# A nanobody against an eCIS core domain-containing protein

The starting design is a 125-residue nanobody that lays its CDR3 across a helix of the target, an eCIS core domain-containing protein, and pairs backbone to backbone with a neighboring strand. CDR1 and CDR2 add polar contacts, and some framework residues touch the target too. Nothing here has been assayed: all structures and effects on binding are computed.

Target sequence: MTLALVATIGMSDVRFFADSETKSSLADEAWGQAGSIAYQAAARTMRSKNGEGVPLENVQKRYLRRYFLNYIDRVQIIYNAQMMDRWILGNVAVHFGQVETIAQTYCDRIYLRDDYKSEDAKQLSVLAHEMVHVRQCFQNGGLDQFGYQYFVEYKRAKQKYENNLMEREAYDIQSRFAKNNQ

Starting nanobody: QVQLQESGGGLVQAGGSLRLSCTTSGFTSDNAALSWFRQAPGEEREFVGAIRLSDGGTYYADSVKGRFTISRDNAKNTFYLQMNSLKTEDTAVYYCAAFVVDLDSSGNLLMNFYWGQGTQVTVSS

Modelled complex:
């Protein structure tokens, strides 16, 4: 059992995934399979809640190309998106970071809660964060592999969003992006 | 209501074979991954293998790779663990498990793990 399931269920029989280094790699596989399923289901839900996306605007591409040249023409942005606000594991909501509550990425589709804001520093910074997830998804070979890796890293981070290495990469790039575009 | 029921456990001699079954209900096949776990006396429960329902991909722990095979019969809502070349170290209670993803009435993602009751496998020397 994943650490999230142990916390969610609160039962003794839910401590099936040990913290030992030897057993953590075996638990990784179970978490990875869960992540693949969860992300594919979430992507279908987000697609059904929202319409077609639009390409990044040319001005957005100019800001983002330094970090994401190979990806800026490969994404659709959905503005004013109906968001999936919670992922609930058992009886416990999985916490999203600040950026994840205003933006969510499912491979080549970025859903933004707000409308388009031309050259807005905050929105561009959020897009830079999400473009890291776009890159991660393509590099992993698709949404199922991205979801697999995201849940493995979430489990390795002891189910703390802020310690997930995939999110830390995204925040690191976001911070550098914001600094370089002041 | 999600339900999992194992069957097929028993006593078998080392080197022998056994097939476990897990009958599943209460979820769609696209929204689940099915797994086998085992727990030996005095040990923590460990992952044995899994099948992803969307594409039928299978995954195994190193300790059973090449000896155990997971398969699924979609028509019977049943998945199997074929265990060959059994060793005394394979003695354990075997559990099937499902990770299931649904939507609540508000459109939130609901994720749950479900467990069967377990079936005893005993491998005698």
């Amino acid at each position: 059992m994943t650490l999230a399931l142990v916390a969610t269920i609160g039962m003794s029989d839910v401590r099936f995934f040990a913290d030992s280094e030897t057993k953590s790699s075996l638990a990784d596989e179970a978490w990875g399979q869960a992540g693949s399923i969860a992300y594919q289901a979430a992507a279908r839900t987000m697609r059904s809640k929202n319409g077609e996306g639009v390409p990044l605007e040319n001005v957005q591409k100019r800001y983002l190309r330094r970090y994401f040249l190979n990806y800026i023409d490969r994404v659709q942005i959905i503005y004013n998106a109906q968001m999936m606000d919670r992922w609930i594991l058992g009886n416990v909501a999985v916490h999203f970071g600040q950026v994840e509550t205003i933006a969510q990425t499912y491979c080549d589709r970025i859903y933004l809660r707000d409308d388009y804001k031309s050259e807005d520093a905050k929105q561009l910074s959020v897009l830079a964060h999400e473009m890291v997830h776009v890159r991660q998804c393509f590099q992993n070979g698709g949404l199922d592999q991205f979801g697999y890796q995201y849940f493995v890293e979430y489990k390795r981070a002891k189910q703390k969003y802020e310690n997930n290495l995939m999110e830390r990469e995204a925040y690191d790039i976001q911070s550098r992006f914001a600094k370089n575009n002041q | 209501q999600v339900q999992l029921q194992e069957s097929g456990g028993g006593l078998v001699q080392a080197g022998g074979s056994l097939r476990l079954s897990c009958t599943t209900s209460g979820f769609t096949s696209d929204n689940a991954a099915l797994s086998w776990f085992r727990q030996a006396p005095g040990e923590e429960r460990e992952f044995v293998g899994a099948i992803r329902l969307s594409d039928g991909g299978t995954y195994y722990a190193d300790s059973v790779k090449g000896r155990f095979t997971i398969s699924r019969d979609n028509a019977k809502n049943t998945f199997y663990l074929q265990m060959n070349s059994l060793k005394t170290e394979d003695t354990a209670v075997y559990y099937c498990a499902a990770f299931v993803v649904d939507l609540d009435s508000s459109g939130n993602l609901l994720m749950n793990f479900y467990w069967g009751q377990g079936t005893q496998v005993t491998v005698s020397s």

Numbering is sequential along each chain and follows no antibody scheme. Each round mutates the current lead, the best design so far.

## CDR3 between helix and strand

Round 1 combines V101L, L109M and L110T. The binder's V101 touches target I37 and A41, L109 sits between helix and strand, and L110 rests on target I88. Predicted affinity drops sharply. The variant cannot be placed reliably, so no single mutation can be blamed.

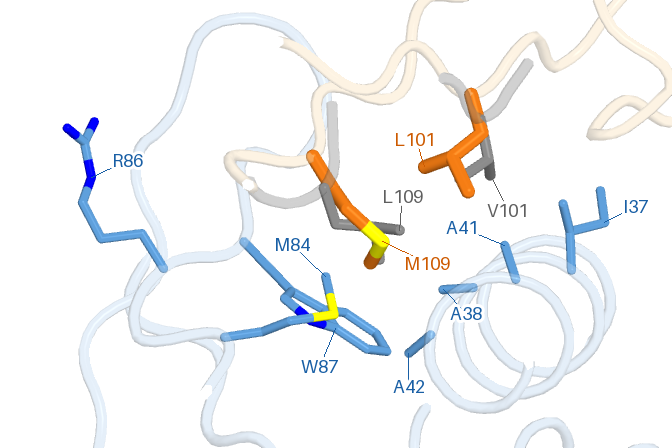
L109M and V101L near target I37, A41 and W87, with old side chains gray, new ones orange and target residues blue. Dashes in these pictures mark polar contacts in a single prediction; the text follows the consensus of the predictions, so the two can differ.

Round 2 tries Y59N, N108W and L109Y. Y59 meets target Q33, N108 lies against target R86 and I88, and L109 reaches target M84 and W87. With these mutations, the modelled complex is far weaker. Its geometry is uncertain, though two bulky rings may crowd the strand.

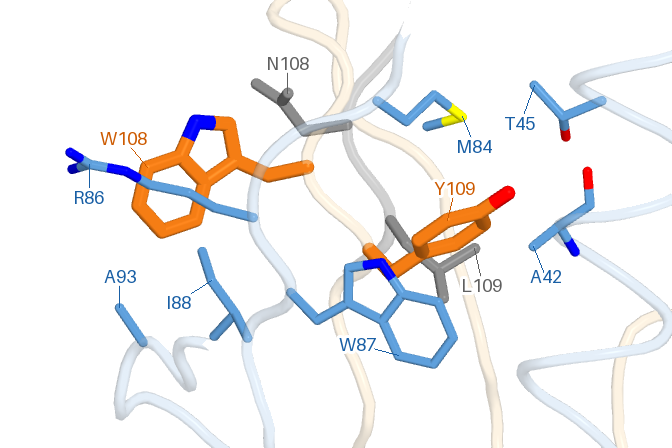
L109Y and N108W beside target M84, R86, W87 and I88.

Round 3 makes F113W, where the phenylalanine only grazes target A34. One would expect this variant to bind more tightly than the current lead, and it takes over. The nanobody shifts, and the tryptophan meets target M11 and A30, probably because the larger ring spans a gap.

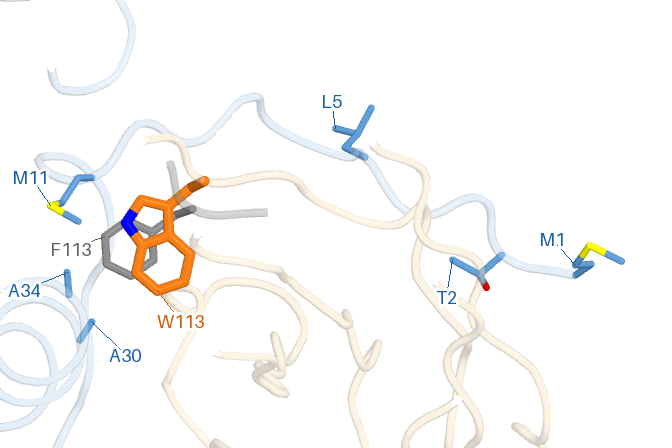
F113W with target M11, A30 and A34.

## Along the helix face

Round 4 tests N31L, replacing an asparagine that touches target A41 and hydrogen-bonds to R44. The mutation seems inconsequential for predicted binding and is not kept. Leucine lies against both residues, and a new salt bridge from binder D30 to target R44 may offset the lost hydrogen bond.

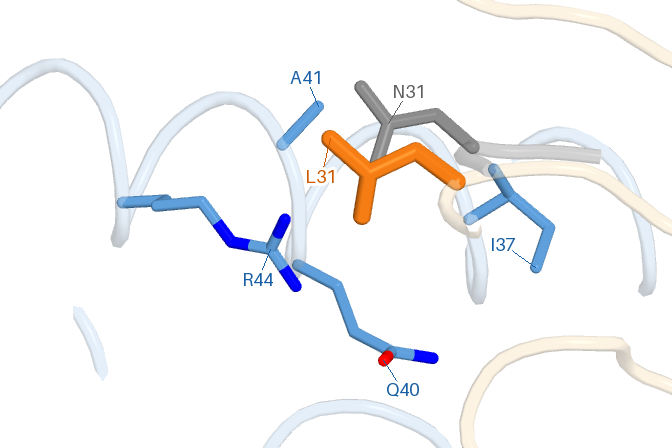
N31L beside target A41 and R44.

Round 5 combines F99G, L103F and N108D. F99 covers target A34, I37 and L89, L103 touches target T45, and N108 hydrogen-bonds to the backbone of target R86. The variant is predicted to perform far worse than the current lead. No dependable arrangement emerges; losing the F99 ring is one plausible cause.

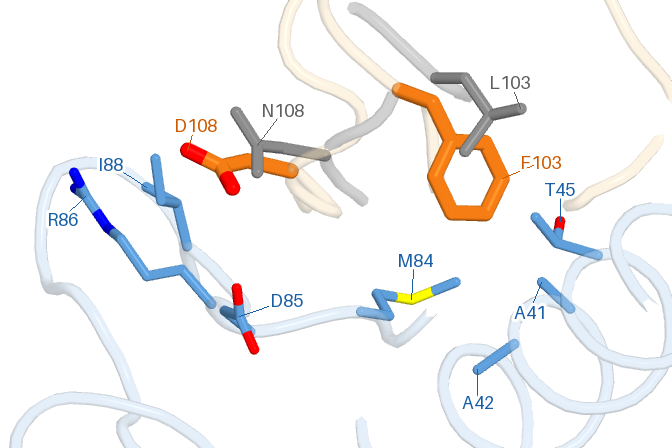
N108D and L103F near target T45, M84 and R86.

Round 6 brings R52L, F99Y and D104F. R52 contacts target S36 and I37 and forms a salt bridge with D144, F99 sits on the helix, and D104 brushes target I88. The computed verdict is strongly affinity-reducing. Without a trustworthy model of the complex, the cause stays open.

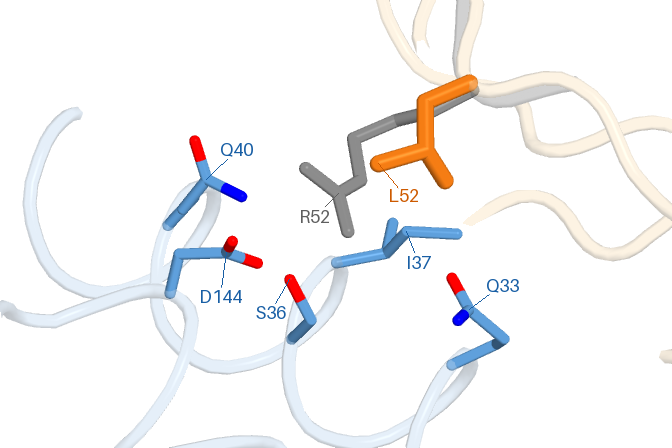
R52L, laid onto the earlier design's pose, near target S36, I37 and D144.

Round 7 introduces N31D, L103I and N108M, at positions touching target R44, T45 and R86, respectively. Predicted affinity goes up, and all three are carried forward. In a shifted pose, D31 forms a salt bridge with target R44, I103 reaches target A41 and M84 as well as T45, and M108 lies along target R86 and I88. Both charge pairing and broader nonpolar contact could contribute.

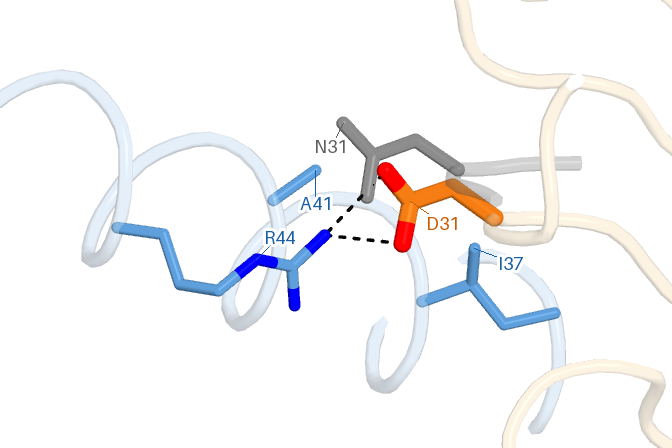
N31D with target I37, A41 and R44.

## The strand edge and CDR1

Round 8 makes M111R. The methionine nestles among target W87, L89 and F151, while its backbone pairs with I88 and G90. When arginine is introduced, the modelled complex is much weaker. The nanobody moves and R111 finds no lasting partner, presumably because this hydrophobic patch cannot accommodate a charge.

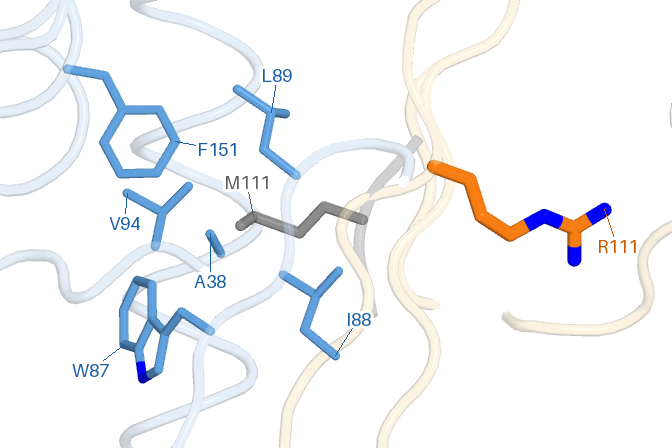
M111R near target W87, L89 and F151.

Round 9 tests S29T, at a CDR1 serine with no persistent target contact. The variant is expected to bind more tightly and becomes the current lead. Threonine makes no stable contact either, so the interface does not explain the gain.

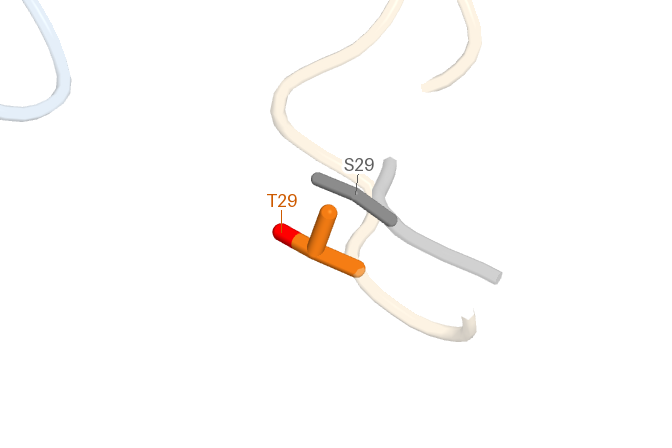
S29T, with no target residue close enough to draw.

Round 10 takes L109Y alone. The leucine fits among target A38, A42, M84 and W87. In the model, this mutation appears highly unfavorable to binding. Tyrosine keeps the backbone hydrogen bonds but trades target A38 for T45, and as the pose shifts, binder W113 loses target W31 and L89. The ring is probably too large for this recess.

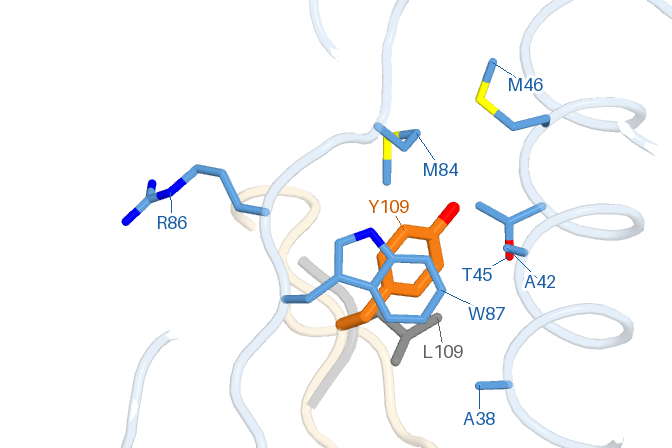
L109Y among target A38, A42, T45, M84 and W87.

Round 11 makes D31N, reverting the aspartate that pairs with target R44. The variant is predicted to fare far worse than the current lead. Asparagine still touches target A41 but offers R44 only a hydrogen bond. Since the two side chains are nearly the same shape, charge is the likely difference, which also fits neutral leucine matching asparagine earlier.

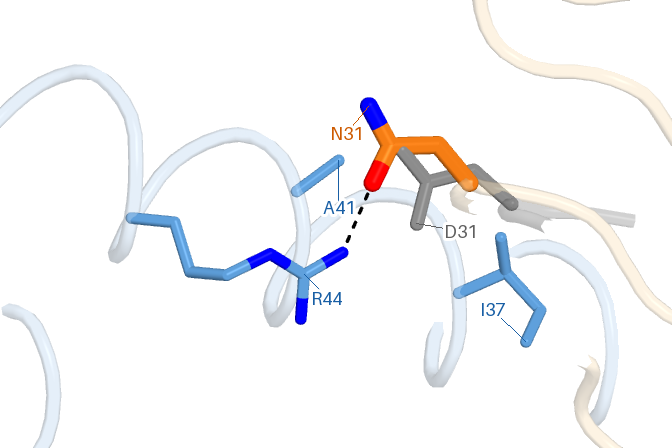
D31N beside target A41 and R44.

## CDR2 and the central hydrophobic contacts

Round 12 tries R52K. In the current lead, the arginine hydrogen-bonds to target Q33 and pairs with D144. The prediction marks this mutation as affinity-reducing. Lysine retains the salt bridge but moves its hydrogen bond to target S36, suggesting that charge alone is insufficient and that contact with Q33 may matter.

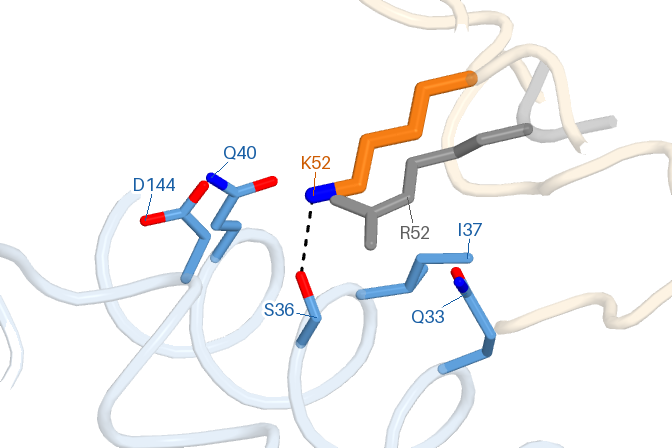
R52K with target Q33, S36 and D144.

Round 13 combines R52I, L110V and N112D. R52 engages target Q33 and D144, L110 touches target I88, and N112 meets target G90. Predicted affinity is essentially flat, so the current lead stays. In a shifted pose, I52 rests on target Q33, V110 keeps target I88, and D112 adds a salt bridge to target K23. That bridge may compensate for the one lost, but the effects cannot be separated.

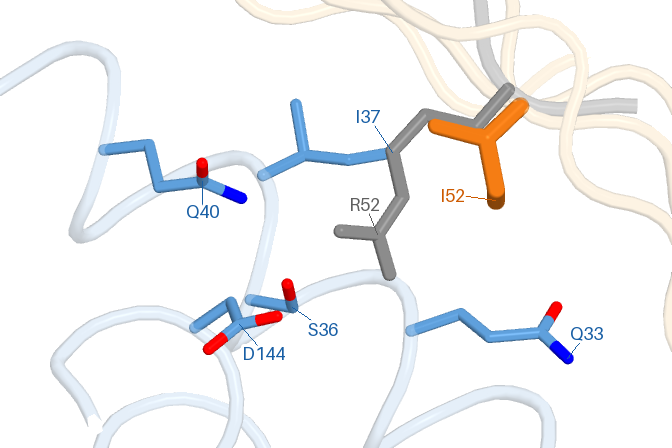
R52I near target Q33, I37 and D144.

Round 14 makes F99N, where the ring covers target A34 and I37. With asparagine in place, the computed complex is far weaker. N99 touches the same two residues, but the nanobody shifts and loses contacts elsewhere while gaining others. A small polar amide is probably a poor cover for this nonpolar surface.

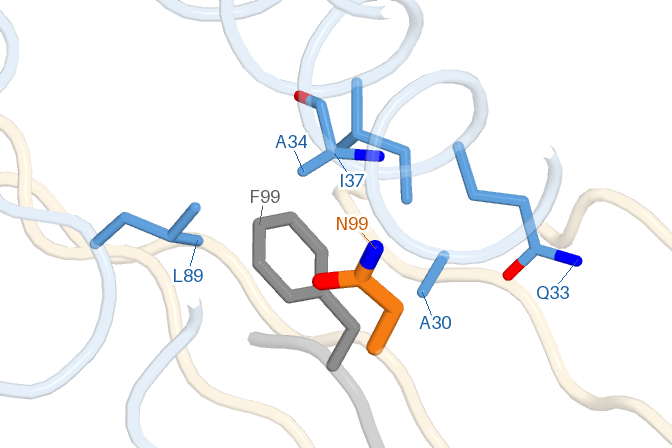
F99N against target A34 and I37.

Round 15 combines V101F, M111S and W113I. V101 touches target I37 and A38, M111 occupies the patch around target W87 and F151, and W113 spans target A30, W31, A34 and L89. One would expect much weaker binding than with the current lead. No reliable placement is found; shrinking two large hydrophobic side chains could be responsible, as could crowding at binder position 101.

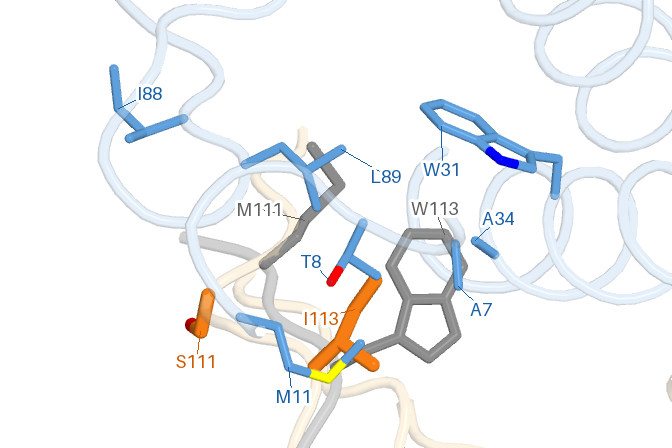
M111S and W113I, laid onto the earlier design's pose, near target W31, A34, I88 and L89.

## The whole interface

The best design carries S29T, N31D, L103I, N108M and F113W, and is predicted to bind far better than the start, with a confidently modelled interface.

Final nanobody: QVQLQESGGGLVQAGGSLRLSCTTSGFTTDDAALSWFRQAPGEEREFVGAIRLSDGGTYYADSVKGRFTISRDNAKNTFYLQMNSLKTEDTAVYYCAAFVVDIDSSGMLLMNWYWGQGTQVTVSS

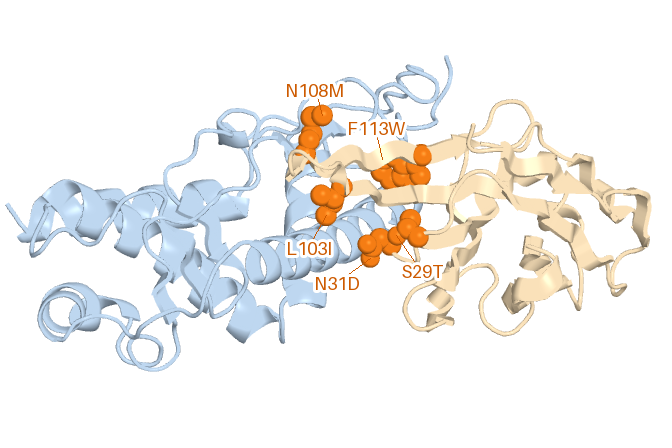
The final complex, with the target pale blue, the binder pale orange and side chains that differ from the start as orange spheres.

The predictions favor a hydrophobic CDR3 whose backbone, at positions 109 and 111, pairs with target R86, I88 and G90. They prefer leucine at binder position 109 between helix and strand, methionine at 111 against target W87, L89 and F151, phenylalanine at 99 over target A34 and I37, and tryptophan at 113 near target A30. Binder I103 and M108 suit this surface, though neither is tested alone.

Around that core, the predictions favor aspartate at binder position 31 facing target R44, arginine over lysine at 52 near target Q33 and D144, and, for unclear reasons, threonine at 29. They argue against neutralizing the binder's D31, forcing a bulky ring into position 109, placing a positive charge at 111, or putting a small polar side chain at 99.